# Designing a nanobody against the enamine deaminase RidA

This site on bacterial RidA poses a mixed chemical problem: a binder must cover a loop of prolines, aromatic rings and polar groups, along with a helical surface where small hydrophobic side chains sit among acidic ones. All structures and binding outcomes here are computed predictions, not assay results.

Target sequence: MTLRAHNPASVFPPYRNYAHAVEVPAGARTLHISGLNGFDETGQIMPATFEEQITNVWRHLGNVLTDAGMDYTDLVSLRFFLTAADLDPANVDAIAEHLGDHLAARTVVVQQLLDPAWLVEVEAIAAKVD

Starting nanobody: DVQLVESGGGLVQPGGSLRLSCAASGFTDSTRAMGWFRQAPGKEREFIGAIELYFGIIWYAYSEKGRFTISRDNSKNTLYLQMNSLRPEDTAVYYCAAGKQMYSKAKFYDYWGQGTLVTVSS

The predicted pose of the binder on its target:
Amino acid sequence: MTLRAHNPASVFPPYRNYAHAVEVPAGARTLHISGLNGFDETGQIMPATFEEQITNVWRHLGNVLTDAGMDYTDLVSLRFFLTAADLDPANVDAIAEHLGDHLAARTVVVQQLLDPAWLVEVEAIAAKVD
Amino acid sequence: DVQLVESGGGLVQPGGSLRLSCAASGFTDSTRAMGWFRQAPGKEREFIGAIELYFGIIWYAYSEKGRFTISRDNSKNTLYLQMNSLRPEDTAVYYCAAGKQMYSKAKFYDYWGQGTLVTVSS
């Protein structure tokens, strides 16, 4: 069974390539994924650029999913916390590079993160029927 | 079938202005974005800006903010690029693109015009 996207015609079309809602089928196991930031694998280095940080975030997200026997197509929803609005074009490109045509629910906001060096943090939920 | 035809290129003096047009046809409901790119000799295609066709939201590349303006006509079948204060480094082939949404990378756009040449020389 696969996740079901809902983009009803009675609601304005999504602003980006996402779904207004994603339905998880009965019997799915759910993975709640804590906010991931752009540290390297050791947690010793935060790269200076957004491109490096978002690349690390997606790699970490993929590794968390794989550990749970899932992949990016099991993503139900994502929340992107960016430190500036002008990071969003690169963020949109990174989403497309990793999700392709997969439709997840999505929130993107601008806000301050716990450390000034952190440019992005991503929280997610995944689900899969085995 | 989606077709994009650019026009309006030519030779212009530094400091001059030029308006490029992109005539579009064959869009489906999934065609939600159009954009402008350019390619100087020996370089990769460079993002200039894009418009999201449903909401009318426009992105510009940071480096082009203030000199270039994207607009479209009332019929929404023609996209324009107004270029002001042109410099020799703006010499390039300018391309119109279309796709499912706005992206800053060329590889994500599904349809491309053949390009129109802009030469800025003193």
């Amino acid at each position: 069974m696969t996740l079901r996207a809902h983009n009803p015609a009675s609601v304005f079309p999504p602003y980006r390539n996402y779904a207004h809602a994603v339905e998880v089928p009965a019997g799915a196991r759910t993975l709640h994924i804590s906010g991931l930031n752009g540290f390297d694998e050791t947690g010793q280095i935060m790269p200076a650029t957004f491109e490096e940080q978002i690349t690390n975030v997606w790699r970490h997200l993929g590794n968390v999913l794989t550990d749970a026997g899932m992949d990016y197509t099991d993503l139900v929803s994502l929340r992107f916390f960016l430190t500036a609005a002008d990071l969003d074009p690169a963020n949109v490109d990174a989403i497309a590079e990793h999700l392709g045509d997969h439709l997840a629910a999505r929130t993107v906001v601008v806000q301050q993160l716990l450390d000034p060096a952190w440019l992005v943090e991503v929280e997610a939920i995944a689900a899969k029927v085995d | 079938d989606v077709q994009l035809v650019e026009s309006g290129g030519g030779l212009v003096q530094p400091g001059g202005s030029l308006r490029l047009s992109c005539a579009a046809s064959g869009f489906t409901d999934s065609t939600r974005a159009m954009g402008w790119f350019r390619q100087a000799p020996g370089k990769e295609r460079e993002f200039i800006g894009a418009i999201e066709l449903y909401f009318g939201i426009i992105w510009y590349a940071y480096s082009e903010k203030g000199r270039f303006t994207i607009s479209r006509d009332n019929s929404k079948n023609t996209l324009y690029l107004q270029m002001n204060s042109l410099r020799p480094e703006d010499t390039a082939v300018y391309y119109c693109a279309a796709g499912k949404q706005m992206y800053s990378k060329a590889k994500f756009y599904d349809y491309w015009g053949q390009g129109t040449l802009v030469t800025v020389s003193s």

Numbering runs sequentially along each chain, rather than following an antibody scheme. Each candidate mutates the baseline, the best nanobody so far.

## R32->Y

What is the expected binding outcome of R32->Y?

Prediction: Probably much weaker binding. In CDR1, R32 rests against target P13 and hydrogen-bonds to the backbone of target P14. Tyrosine yields no reliable pose, perhaps because its rigid ring cannot reproduce arginine's reach.

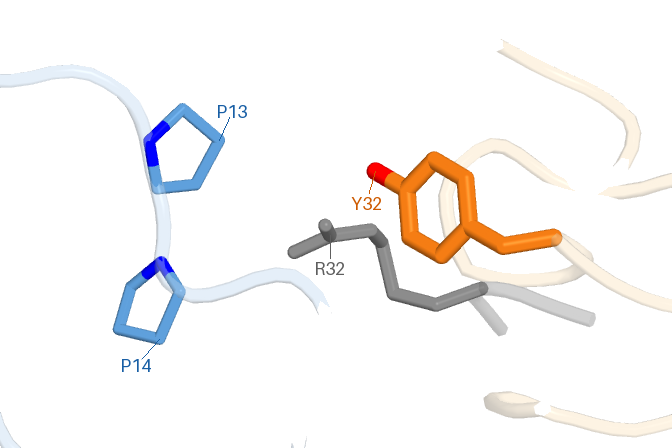
R32->Y beside target P13 and P14, with the old side chain gray, the new one orange and target residues blue. Only one of the repeated predictions is pictured each time, with dashes for its possible hydrogen bonds; the text follows the consensus of the predictions, so the two can differ.

## Y103->E

Does Y103->E at least match the baseline?

Prediction: No, it falls far short. Y103 in CDR3 covers target V92 and A96. The candidate cannot be placed confidently, and a carboxylate probably suits neither this hydrophobic patch nor its acidic neighbours.

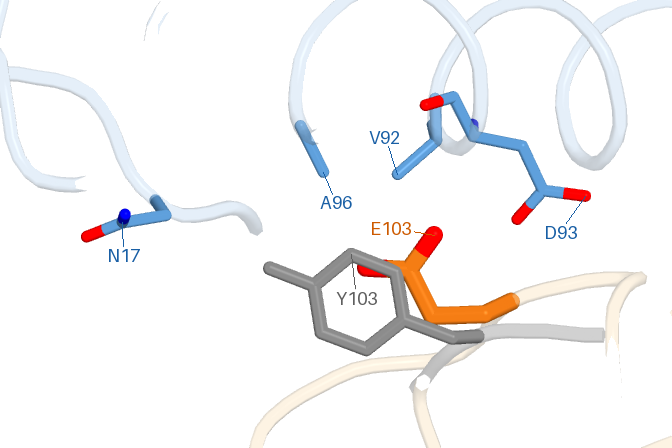
Y103->E beside target N17, V92, D93 and A96.

## S104->Y

Would choosing S104->Y give a better binder?

Prediction: No, a worse one. S104 in CDR3 hydrogen-bonds to target D93 through both backbone and side chain. Tyrosine keeps the backbone bond and lies against target P89, V92 and D93. However, binder W59 loses target P89 and V92, suggesting that the rings compete for space. At target Y15, binder E52 gains contact while binder I57 loses it.

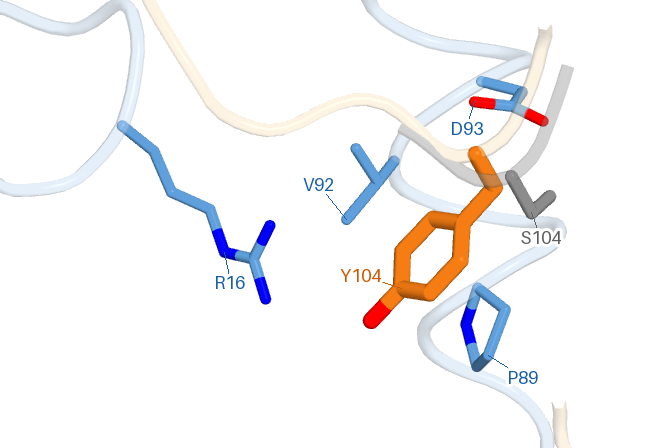
S104->Y beside target R16, P89, V92 and D93.

## R32->Q/Q101->L

Does R32->Q/Q101->L favour binding or disfavour it?

Prediction: It strongly disfavours it. Q101 in CDR3 contacts target R16 and N17, hydrogen-bonding to the latter's backbone. Leucine's side chain cannot make that bond, and glutamine at 32 may fall short of target P14. No dependable pose emerges, and either mutation could be responsible.

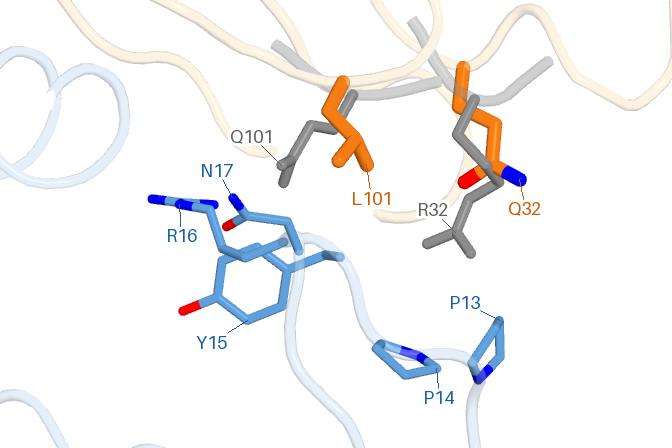
R32->Q/Q101->L beside target P13 through N17.

## Y54->L

Would Y54->L bind any differently from the baseline?

Prediction: Yes, more weakly. Y54 in CDR2 lies against target P13. Aromatic faces pair well with proline, which may explain the loss, although leucine's placement is uncertain.

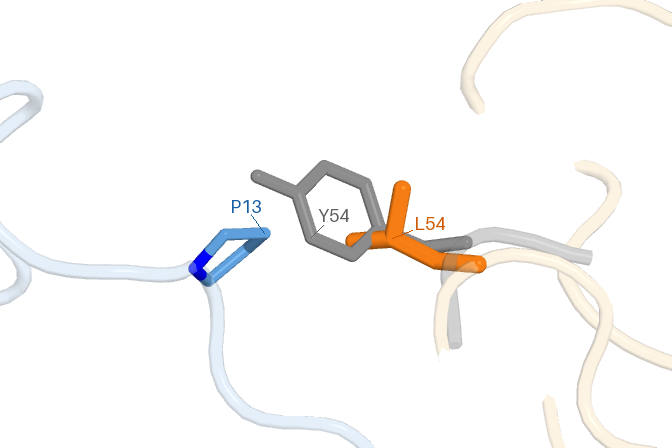
Y54->L beside target P13.

## S104->N/K107->H

How is S104->N/K107->H expected to affect binding?

Prediction: It probably weakens it greatly. In CDR3, S104 hydrogen-bonds to target D93 and K107 forms a salt bridge with target E97. Mostly neutral histidine would replace lysine poorly, but the pose is uncertain and neither mutation is tested alone.

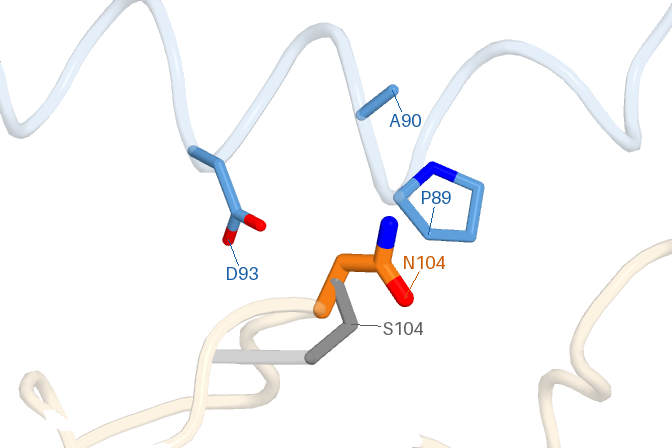
S104->N beside target P89, A90 and D93.

## F55->M

Is F55->M at least as good as the baseline?

Prediction: No, it is far worse. F55 in CDR2 nestles against target F12, P13 and Y15. Methionine gives no trustworthy pose, suggesting that this cluster of rings prefers a flat aromatic partner to a flexible chain.

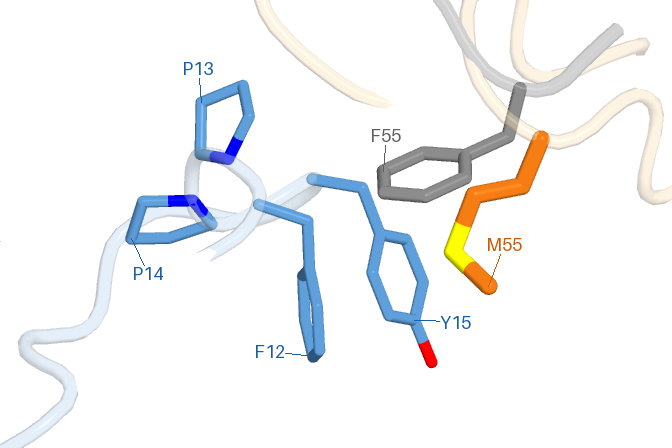
F55->M beside target F12 through Y15.

## K100->R

Would K100->R make a better binder?

Prediction: No, a roughly equivalent one. K100 in CDR3 only grazes target D101, whereas arginine forms a salt bridge with it. The cost of shedding water from those charges may cancel the benefit. The starting design remains the baseline.

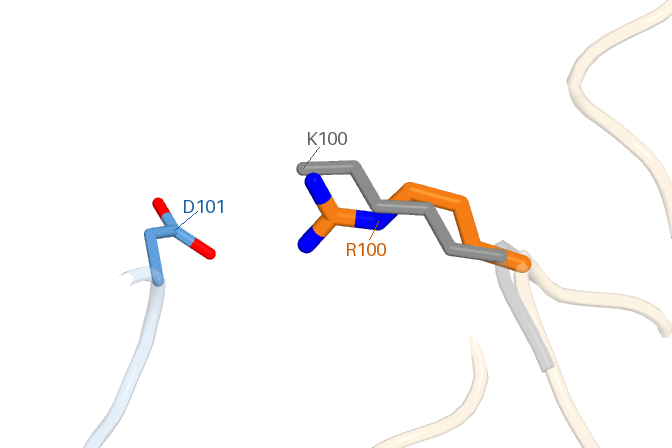
K100->R beside target D101.

## W59->V/S104->R

Does W59->V/S104->R help binding or hinder it?

Prediction: It hinders it severely. W59 in CDR2 spans target R16, P89 and V92, while S104 bonds to target D93. Valine offers less surface and arginine adds bulk and charge, but with paired mutations and no reliable pose, the cause stays open.

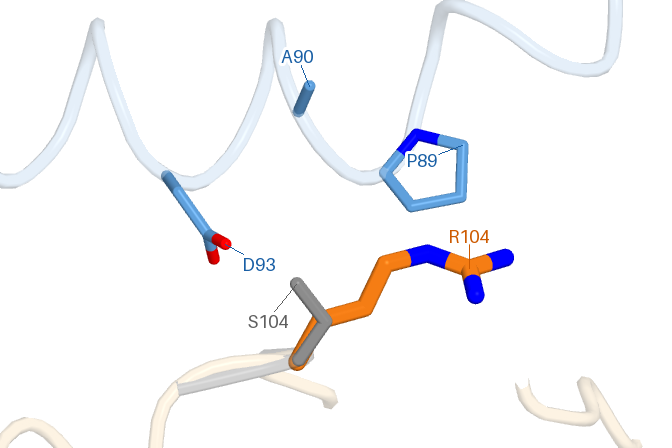
S104->R, overlaid on the baseline pose, beside target P89, A90 and D93.

## Q101->Y

Would Q101->Y change how strongly the nanobody binds?

Prediction: Yes, it binds more strongly. Tyrosine gives up glutamine's hydrogen bond to target N17, but still contacts target R16 and N17 and adds target Y15. Binder E52 also gains contact with that tyrosine. Broader coverage of the loop seems to outweigh the lost bond, and this candidate becomes the baseline.

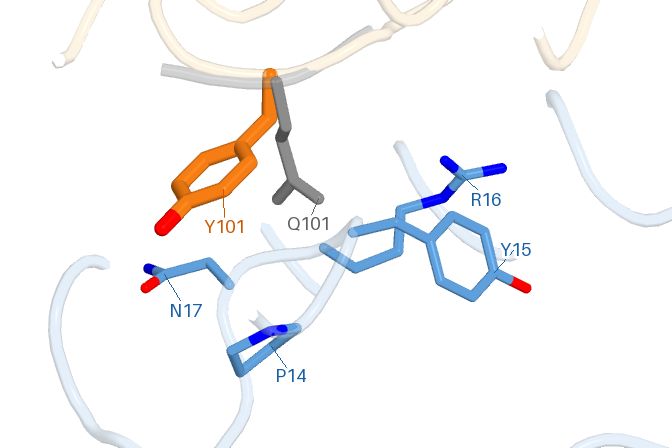
Q101->Y beside target P14 through N17.

## R32->D

What should R32->D do to binding?

Prediction: Probably diminish it. Arginine reaches target P13 and the backbone of target P14, whereas aspartate makes no lasting contact. Its shorter side chain and lack of a hydrogen-bond donor are plausible reasons.

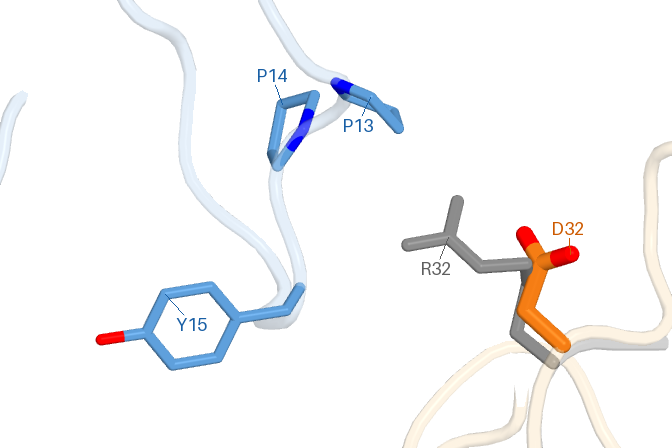
R32->D beside target P13, P14 and Y15.

## F55->N

Does F55->N clear the bar set by the baseline?

Prediction: No, it falls short. Phenylalanine's contacts with target F12, P13 and Y15 shrink to a brush with Y15, which binder I57 also stops touching. Binder K105 gains packing against target E97, apparently too little to replace the ring.

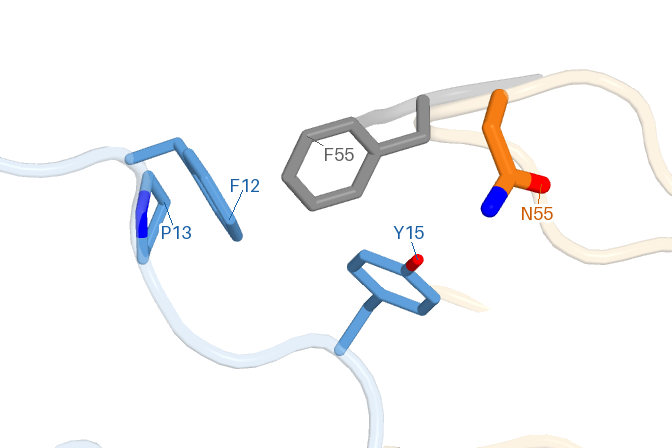
F55->N beside target F12, P13 and Y15.

## W59->N/S104->F

Would choosing W59->N/S104->F give a better binder?

Prediction: Yes, a far better one. N59 gives up tryptophan's contacts and only skims target Y15. F104 takes over target P89 and V92 and presses against target D93, keeping the backbone bond but losing serine's side-chain bond. Elsewhere, binder F55, Y101 and K107 lose packing against target F12, Y15 and E97, respectively.

Given the apparent competition in S104->Y, shrinking residue 59 may make room for a ring at 104, though neither mutation can be credited alone. Both join Q101->Y in the baseline.

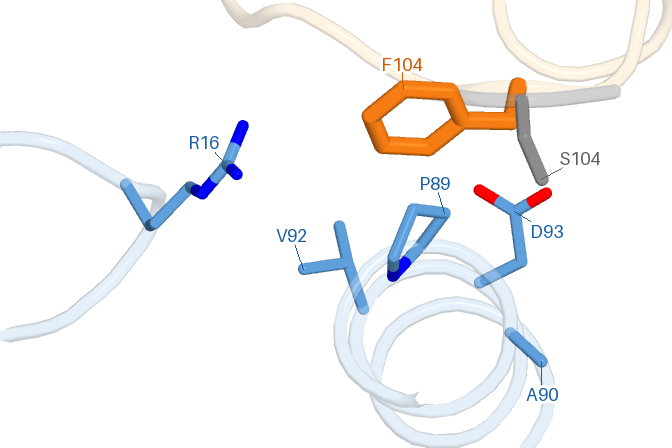
S104->F beside target R16, P89, A90, V92 and D93.

## R32->W

Does R32->W work for binding or against it?

Prediction: Strongly against it. Tryptophan loses arginine's hold on target P13 and P14 and finds no stable substitute, while binder Y103 loses target V92. Binder T31 and F55 pick up target P13 and F12, respectively, apparently without compensating.

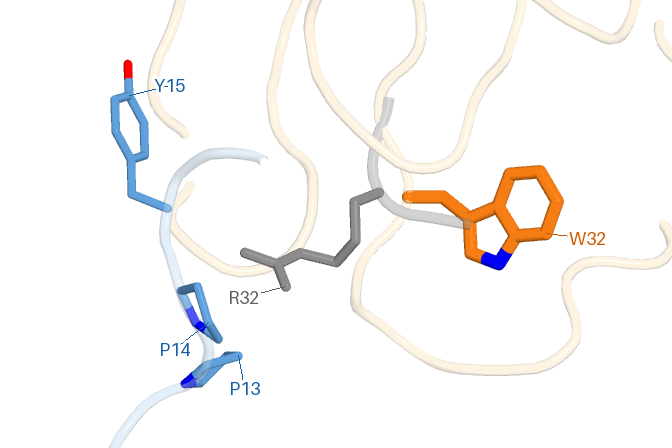
R32->W beside target P13, P14 and Y15.

## Y103->H

Would Y103->H bind differently from the baseline?

Prediction: Yes, much more weakly. Tyrosine covers target V92 and A96, while the histidine candidate has no convincing pose. A smaller, more polar ring probably fits this patch poorly.

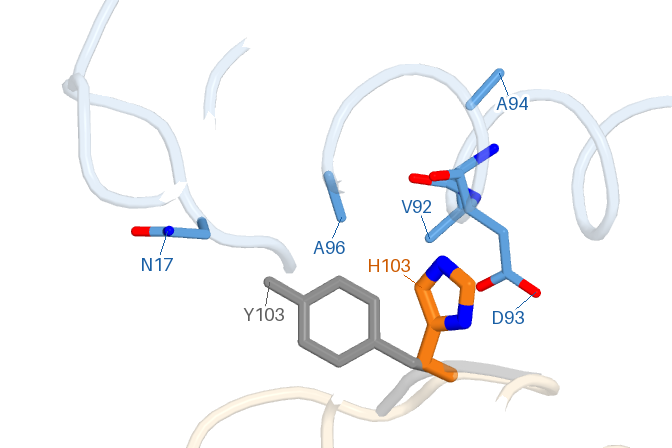
Y103->H, overlaid on the baseline pose, beside target N17, V92, D93 and A96.

## Y103->R/F108->N

What outcome is expected from Y103->R/F108->N?

Prediction: Probably greatly diminished binding. R103 keeps target A96 but loses target V92. In CDR3, F108 lies across target D93, A96 and E97, whereas N108 only hydrogen-bonds to D93. Although binder K107 regains packing against target E97, the pair's lost hydrophobic coverage probably matters more.

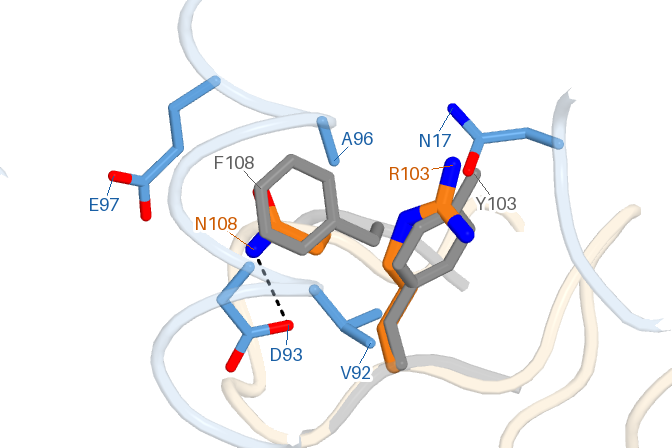
Y103->R/F108->N beside target V92, D93, A96 and E97.

## What this target wants from a binder

The best design carries W59->N/Q101->Y/S104->F and is predicted to bind far better than the start.

Final sequence: DVQLVESGGGLVQPGGSLRLSCAASGFTDSTRAMGWFRQAPGKEREFIGAIELYFGIINYAYSEKGRFTISRDNSKNTLYLQMNSLRPEDTAVYYCAAGKYMYFKAKFYDYWGQGTLVTVSS

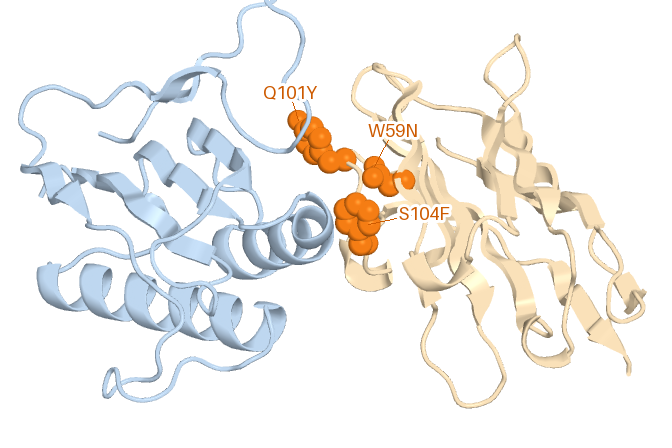
The final complex, with the target pale blue, the binder pale orange and the mutated side chains as orange spheres.

Against the target's loop, the predictions favour binder R32, a long hydrogen-bond donor that reaches the backbone of target P14. They also favour aromatic rings at binder positions 54, 55 and 101, which together cover target P13, Y15, R16 and N17.

Against the helical surface, they favour binder Y103, F104 and F108 over target P89, V92, D93 and A96, with F104 accompanied by the small N59. Binder K105 and K107 supply positive charge for target E97, while the backbones at binder positions 104 and 105 hydrogen-bond to target D93.

The predictions argue against replacing R32, exchanging these rings for non-aromatic or more polar side chains, and adding a ring at 104 while W59 remains. An extra salt bridge, as at position 100, need not improve predicted binding.